# Reading a Nanobody Interface on a MoaD/ThiS Family Protein, One Substitution at a Time

The target is a MoaD/ThiS family protein from Pelotomaculum; the family comprises small sulfur carriers with a ubiquitin-like fold. The binder is a nanobody, a single antibody domain that makes most of its contacts through three loops, CDR1 to CDR3. Structures and outcomes here are all computed, and none has been tested at the bench.

Target sequence: MIVLELYPPLEFKNGERKKCLAGRPEGVSAANLLEEVLQEINSSSGLACRPEDMLLVVDGRAAGGDFKVMDGQTVKIMLMAMGG

Starting nanobody: QVKLEESGGGLVQAGGSLRLSCAASGRLSSSIRVGWFRQTPGKERELVAAISVSRGSTHYADSVKGRFTISRDNAKSTVYLQMNSLKPEDTAVYYCAAIDWGSSASYWGPGTQVTVSS

Computed backbone of the complex, before any changes:
Amino acid sequence: MIVLELYPPLEFKNGERKKCLAGRPEGVSAANLLEEVLQEINSSSGLACRPEDMLLVVDGRAAGGDFKVMDGQTVKIMLMAMGG
Amino acid sequence: QVKLEESGGGLVQAGGSLRLSCAASGRLSSSIRVGWFRQTPGKERELVAAISVSRGSTHYADSVKGRFTISRDNAKSTVYLQMNSLKPEDTAVYYCAAIDWGSSASYWGPGTQVTVSS
């Protein structure tokens, strides 16, 4: 099980910001995981979030796109904004 | 590989200001995001603020919004954290990190102590 936590203004389809994903025995790259999440967020919210606008932190460690996310880890996903 | 060095830490009274600098060796590529993290003993590092090298977009932790400002000077390969209205709970070791979205690599500085006295 991989735990996803979205920071405002990001929300999953049901309006919640926390979701548990089915386990990935071989892991999943941060980039691939982010693409799955953005597919849901963009389809439900009308936002056009792109991977380059996002920051991922996995269990307190900043993650590059090739970082391998494993079962039992928590992934925090944040939007970086212009002007902020 | 990128080397990072923080500076600007120190002791300051509550309500005061500090400006941290994170100087990178060599040029920061467009895929890099630079973040400031802080850590107190016995706790996990927490993200304070981040900036995209390419776009200049930013993120701030709720605890510092309105008080801290992250900025970049790409010509100097340097990222700054302006910390205003400092509180004792801001006391921590502050680390800068370069997060390369194009790889699995992240690079960390050795950290700089910030101490806010009441």

Residues are numbered sequentially along each chain.

## The site

The target surface combines several kinds of chemistry. Strand residues Leu55, Val57 and Met78 offer nonpolar surface, as do Met80, Ala81 and Met82 in a nearby loop. Glu52 and Asp53 form an acidic patch, with the positive Arg50 close by. Ala30, Ala31, Leu34 and Leu56 line a nonpolar area beside the small loop residues Gly64 and Gly65.

In the starting nanobody, CDR1 and CDR2 face the acidic patch and the methionines, while CDR3 covers the alanines, leucines and glycines. Each mutant below is compared with the reference, meaning the best design so far.

## Arg33Lys + Arg55Lys + Thr58Ile

This triple mutant comes out ahead in the prediction and becomes the reference. In the start, the binder's Arg33 side chain hydrogen-bonds to the backbone of target Pro51 and Glu52; Lys33 keeps only the Glu52 bond and still touches Met80. Lys55 preserves Arg55's salt bridge with target Asp53, near Arg50. Ile58 retains the backbone pairing with target Ala81 and adds contact with Gly84. That extra nonpolar contact may help, but the three substitutions are not separated.

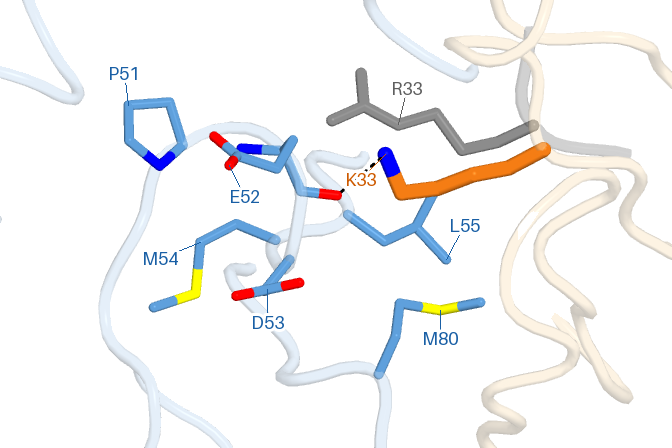
Close-up of Arg33Lys, with the old side chain gray, the new one orange and target residues Pro51, Glu52, Asp53, Met54, Leu55 and Met80 blue. Dashes in these pictures mark polar contacts in a single prediction; only those that persist from model to model count as bonds in the text.

## Gly56Ile + Ser57Trp + Ile99Tyr

This mutant is predicted to be very harmful, so the reference stays. Before the change, binder Gly56 only grazes target Met82, Ser57 lies against Met80, Ala81 and Met82, and Ile99 covers Ala62. Afterwards the model finds no reliable placement, leaving no new contacts to interpret. All three side chains grow, so crowding is a reasonable inference, though not one that singles out a culprit.

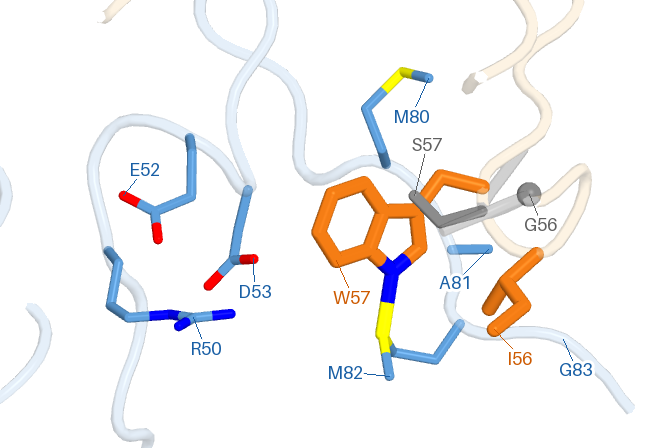
Close-up of Ser57Trp and Gly56Ile, with target residues Arg50, Glu52, Asp53, Met80, Ala81, Met82 and Gly83.

## Ser57Met + Ser103Asp

The pair is superior by the score, and both substitutions are carried forward. Met57 touches the same target residues as Ser57 did: Met80, Ala81 and Met82. Its longer, nonpolar side chain probably suits them better. At position 103, the binder's backbone already pairs with target Gly65 and now pairs with Asp66 too. Ala50 loses its contact with Met80. The gain belongs to the pair, since neither substitution is tested alone.

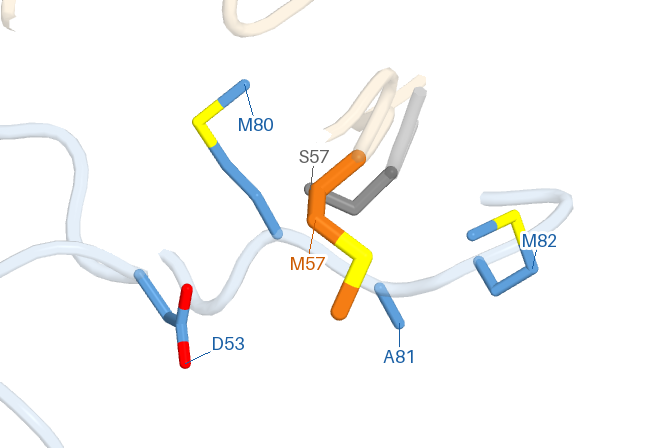
Close-up of Ser57Met, with target residues Asp53, Met80, Ala81 and Met82.

## Ala50Trp + Met57Trp + Trp101Glu

The modelled interaction becomes far weaker, and the reference is unchanged. Binder Trp101 had covered target Ala30, Ala31, Leu34, Leu56, Gly64 and Gly65, with a backbone bond to Gly65. Ala50 had brushed Leu55 and Met80, and Met57 had met the methionine loop. No dependable pose remains. A charged glutamate is likely a poor match for the nonpolar surface under Trp101, but the two added tryptophans could also contribute.

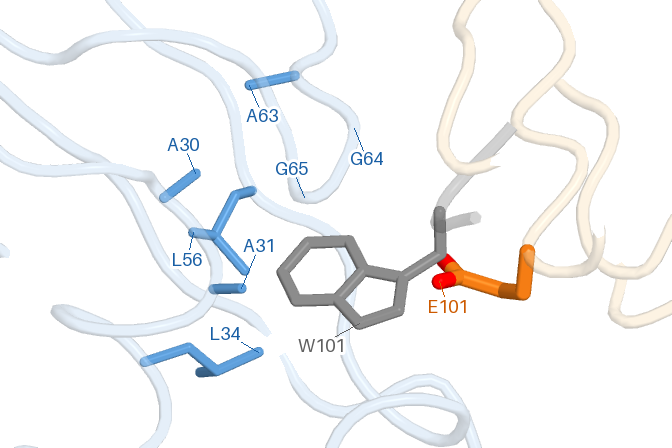
Close-up of Trp101Glu, with target residues Ala30, Ala31, Leu34, Leu56, Ala63, Gly64 and Gly65.

## Lys55Tyr + Ile58Ser + Trp101Glu

By the score this mutant is far inferior, and none of it is kept. In the reference, Lys55 forms salt bridges with target Glu52 and Asp53, Ile58 reaches Gly84, and Trp101 fills its nonpolar site. The model cannot place the mutant with confidence. Tyrosine cannot replace lysine's positive charge, and glutamate again puts a negative charge where the indole sat. Either loss could matter; the combination does not rank them.

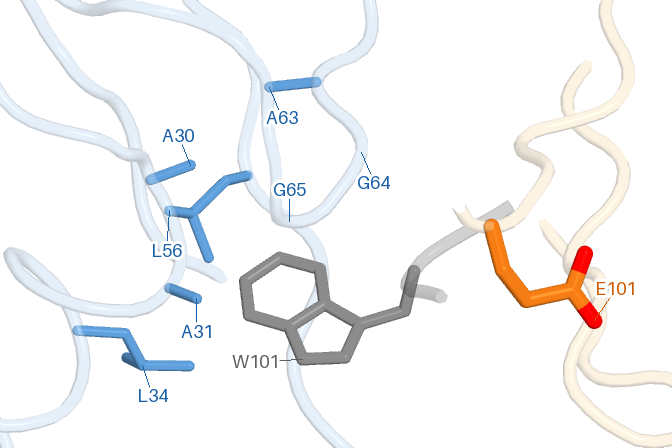
Close-up of Trp101Glu laid onto the earlier design's pose, with target residues Ala30, Ala31, Leu34, Leu56, Ala63, Gly64 and Gly65.

## Ser52Arg

Alone, this substitution is predicted to be severely harmful, and Ser52 remains in the reference. Ser52 makes only slight contact with target Met80. Arginine would bring positive charge towards Glu52 and Asp53, which sounds favorable, yet the modelled complex loses its well-defined pose. The contacts do not explain why.

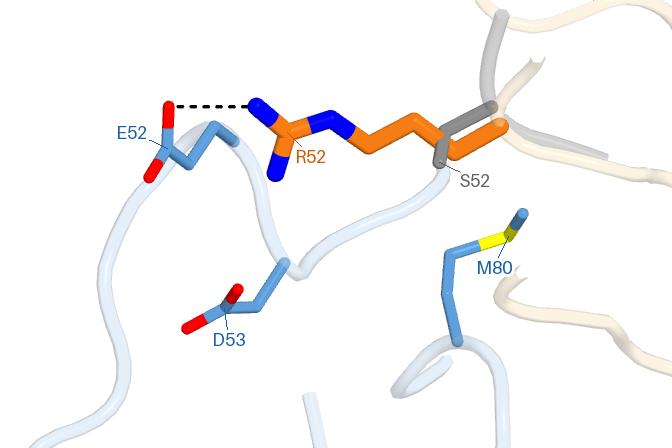
Close-up of Ser52Arg, with target residues Glu52, Asp53 and Met80.

## Ile58Trp

The mutant falls far behind in the prediction, so Ile58 stays. Here the pose survives: residue 58 still makes its backbone bond with target Ala81, but the side chain now rests on Gly83 instead of Gly84. The likely problem is size, with the large indole fitting this glycine-rich edge less well than isoleucine.

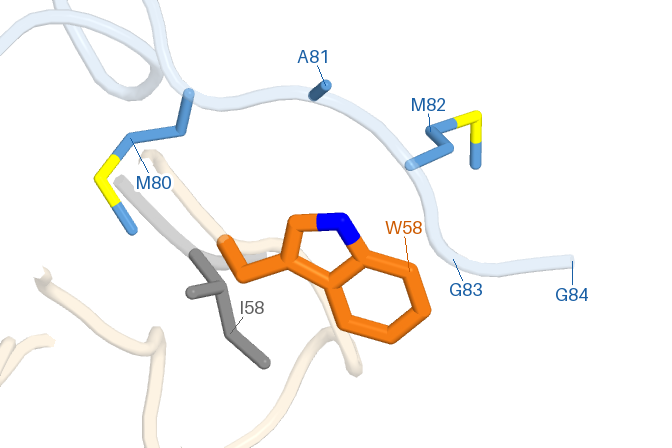
Close-up of Ile58Trp, with target residues Met80, Ala81, Met82, Gly83 and Gly84.

## Lys33Tyr + Asp103Ser + Ser104Asp

A large predicted loss follows, and the reference holds. The Lys33 side chain had hydrogen-bonded to the backbone of target Glu52 and Met54 while touching Met80. Asp103 had paired through its backbone with Gly65 and Asp66, and Ser104 had rested against Asp66. The mutant has no trustworthy pose. Removing a positive charge near Glu52 and adding a negative one near Asp66 may both be unfavorable, but their effects are not isolated.

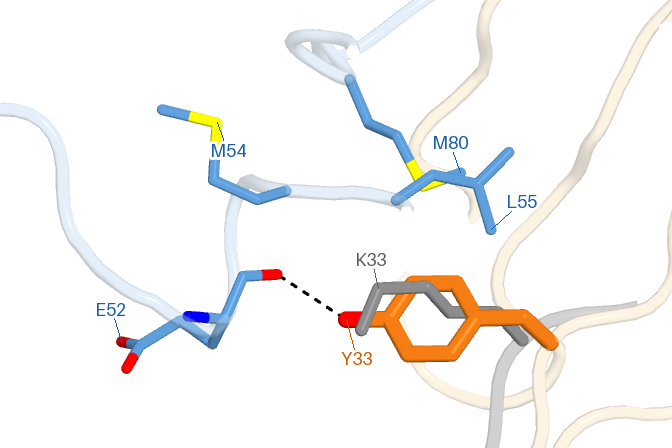
Close-up of Lys33Tyr, with target residues Glu52, Met54, Leu55 and Met80.

## His59Leu + Trp101Val

This pair is far inferior by the score and is not adopted. His59 had touched target Met78 and Met80, while Trp101 had spanned the alanines, leucines and glycines. The model no longer gives a clear binding arrangement. Valine is nonpolar but much smaller than tryptophan, so lost coverage is a plausible cause; the share due to His59Leu is unknown.

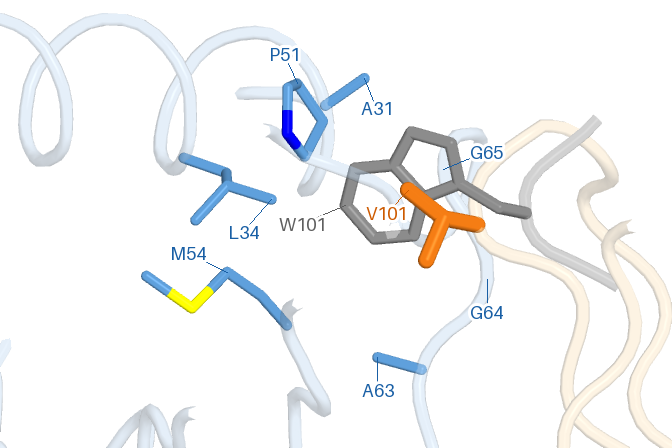
Close-up of Trp101Val, with target residues Ala31, Leu34, Pro51, Met54, Ala63, Gly64 and Gly65.

## His59Trp

This single substitution is predicted to be highly helpful, and Trp59 joins the reference. It keeps the contacts with target Met78 and Met80 and adds Tyr7. Nearby, Lys33 gains contact with Leu55, while Leu47 moves from Leu55 and Met78 to Val57. The larger aromatic side chain probably covers this nonpolar patch more fully than histidine does.

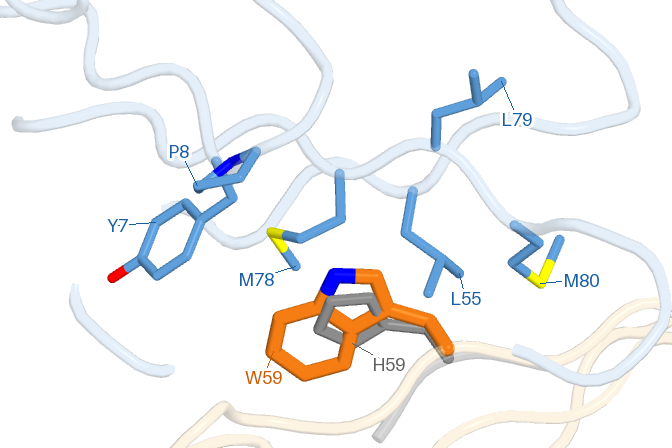
Close-up of His59Trp, with target residues Tyr7, Pro8, Leu55, Met78, Leu79 and Met80.

## Met57Asp

The mutant comes out behind in the prediction, and Met57 is retained. Asp57 still touches target Met80 and Ala81, and its side chain hydrogen-bonds to the backbone of Met82. However, it brings a negative charge near target Asp53, a likely source of repulsion. Elsewhere, Lys33 loses its bond to Met54 and its contact with Leu55, Lys55 loses its salt bridge with Glu52, and Leu47 gains Leu55.

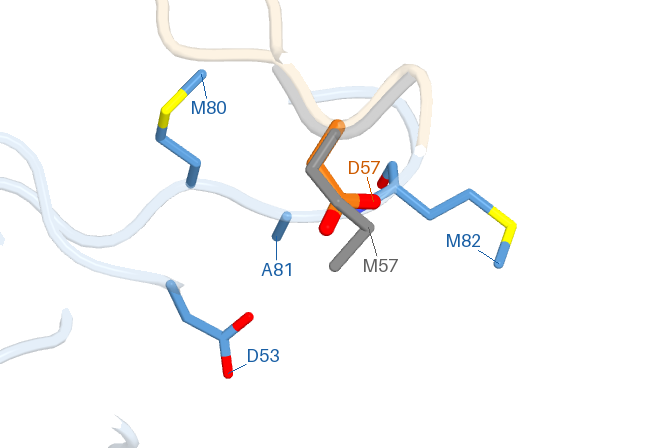
Close-up of Met57Asp, with target residues Asp53, Met80, Ala81 and Met82.

## Lys55Asn + Trp59Arg + Trp101Met

The modelled interaction gets much weaker, and the reference remains in place. Asn55 has no lasting target contact, where Lys55 had bridged Glu52 and Asp53. Arg59 touches Met78 and hydrogen-bonds to the backbone of Leu79, but loses Tyr7 and Met80. Met101 keeps Gly64 and Gly65, including the backbone bond to Gly65, but gives up Ala30, Ala31, Leu34 and Leu56. Reduced aromatic coverage probably contributes, though the three changes cannot be weighed separately.

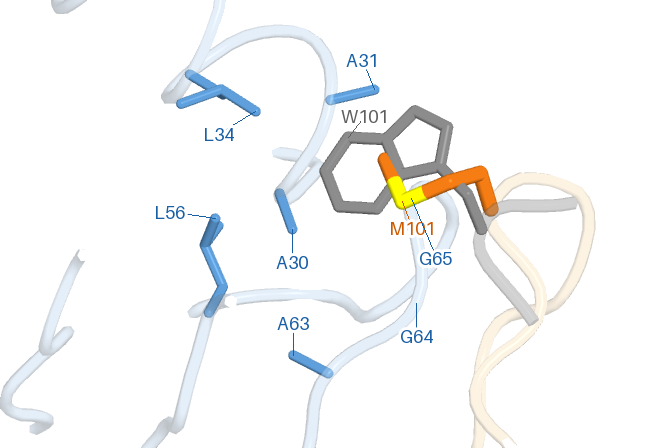
Close-up of Trp101Met, with target residues Ala30, Ala31, Leu34, Leu56, Ala63, Gly64 and Gly65.

## Ser52Arg + Met57Asp + Ser106Ile

Together these substitutions are predicted to be helpful, and all three enter the reference. The Arg52 side chain hydrogen-bonds to the backbone of target Glu52 and forms a salt bridge with Asp53. Asp57 stays near Asp53 but touches Met80, Ala81 and Met82. Ile106 extends Ser106's contact with Ala62 to Ala63. In exchange, Lys55 loses both salt bridges and Trp59 loses Met80.

Arg52 and Asp57 were each unfavorable alone in earlier references. Their opposite charges may offset one another here, but Ile106 could also account for part of the gain.

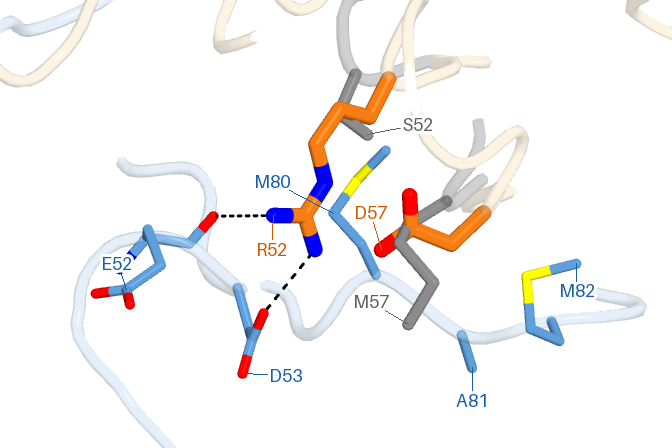
Close-up of Met57Asp and Ser52Arg, with target residues Glu52, Asp53, Met80, Ala81 and Met82.

## Trp101Tyr

Even this aromatic-for-aromatic substitution is far inferior by the score, so Trp101 stays. Tyr101 touches target Ala31, Leu34, Pro51, Gly64 and Gly65, but loses Ala30, Leu56, Ala63 and the backbone bond to Gly65. Ile99 also loses Leu55, while the Ser104 side chain gains a bond to Gly65's backbone. Tyrosine's smaller ring system probably fills the site less completely.

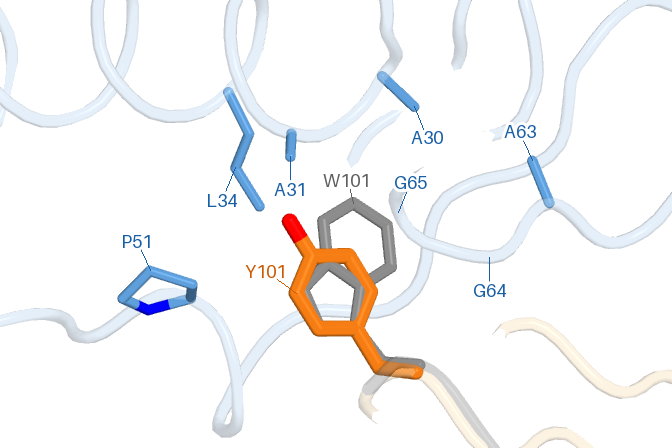
Close-up of Trp101Tyr, with target residues Ala30, Ala31, Leu34, Pro51, Ala63, Gly64 and Gly65.

## Asp57Ser

The prediction puts this mutant far behind, and Asp57 is kept. Ser57 still touches target Met80 and Ala81 but loses Met82. It also removes the like-charge approach to Asp53, so that repulsion cannot be the whole story. A plausible inference is that, with Arg52 present, a negative charge at 57 helps balance the local charges.

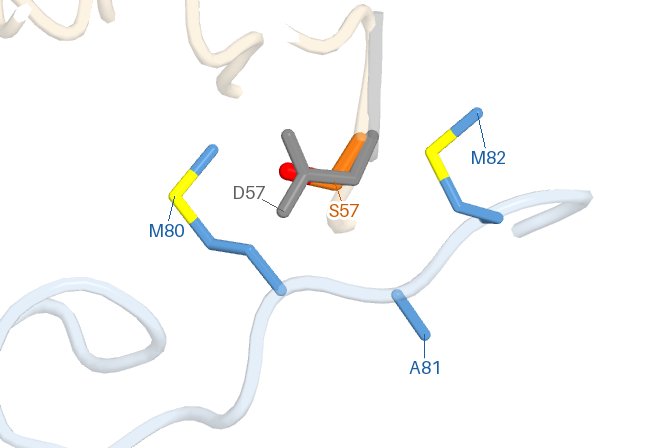
Close-up of Asp57Ser, with target residues Met80, Ala81 and Met82.

## Ile51Phe

A single added ring is predicted to be strongly harmful, and the reference keeps Ile51. Residue 51 makes only marginal contact with target Met80 before and after. The changes lie around it: Ala50 loses Met80 and Ile99 loses Leu55, while Arg52 gains Met80. The bulkier phenylalanine may disturb its neighbors, though the contacts alone do not prove this.

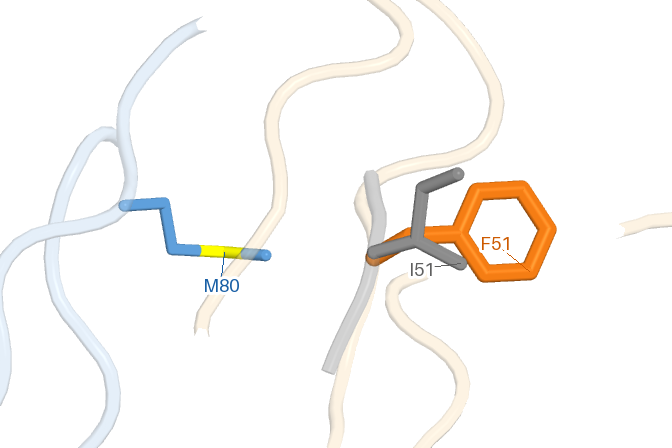
Close-up of Ile51Phe, with target residue Met80.

## Ile58Phe + Ile99Arg

This pair fares far worse in the model, and both isoleucines remain. Ile58 had reached target Gly84 beside its backbone bond to Ala81, and Ile99 had covered Leu55 and Ala62. The mutant has no well-supported pose. Arginine's charge is likely a poor match for the nonpolar contacts of Ile99, but Ile58Phe may share responsibility.

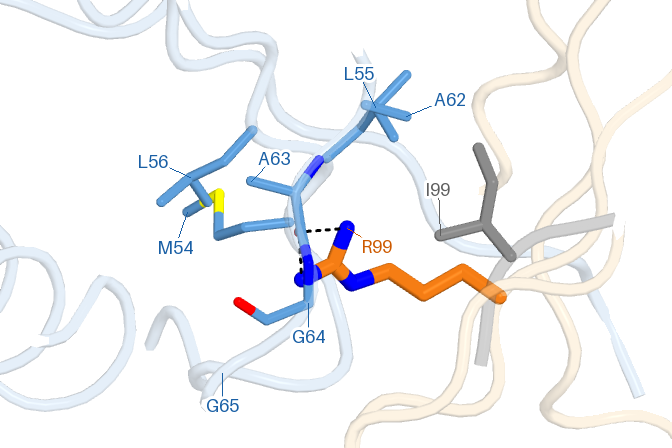
Close-up of Ile99Arg, with target residues Met54, Leu55, Leu56, Ala62, Ala63, Gly64 and Gly65.

## The final design

The best design overall is the reference formed by Ser52Arg + Met57Asp + Ser106Ile on top of the earlier gains. It is predicted to be far superior to the starting nanobody. Relative to that start, it carries Arg33Lys, Ser52Arg, Arg55Lys, Ser57Asp, Thr58Ile, His59Trp, Ser103Asp and Ser106Ile.

Final nanobody: QVKLEESGGGLVQAGGSLRLSCAASGRLSSSIKVGWFRQTPGKERELVAAIRVSKGDIWYADSVKGRFTISRDNAKSTVYLQMNSLKPEDTAVYYCAAIDWGDSAIYWGPGTQVTVSS

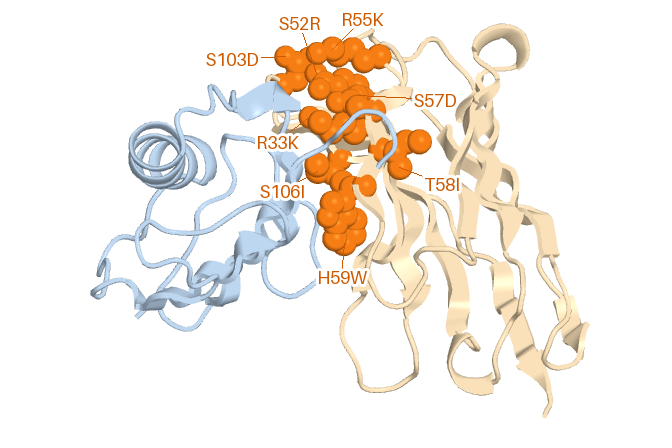
The whole final complex, with the target pale blue, the binder pale orange and the side chains that differ from the start shown as orange spheres.

## What this target wants from a binder

The predictions favor a large aromatic anchor at binder position 101, over target Ala30, Ala31, Leu34, Leu56 and the Gly64–Gly65 loop. Tryptophan is the best choice tried: tyrosine fails alone, while glutamate, valine and methionine fail in combinations. Tryptophan is also favored at 59, where it clearly beats histidine beside Tyr7 and Met78.

At 58, the predictions favor isoleucine, which is nonpolar but compact; tryptophan is harmful alone. Isoleucine also looks suitable at 99, although tyrosine and arginine there were tested only alongside other changes. Ile106 adds nonpolar contact, but its separate value is unknown. At 51, phenylalanine is best avoided.

Near Glu52 and Asp53, positive side chains make sensible partners: Lys33 and Arg52 both make polar contacts there in the final model. Charge must be judged in context, however. Arg52 fails without Asp57, and Asp57 is unfavorable without Arg52, yet they succeed together with Ile106. Once Arg52 is present, replacing Asp57 with serine is harmful. The broad lesson is to fill the nonpolar sites with side chains of the right size, and to consider neighboring charges together.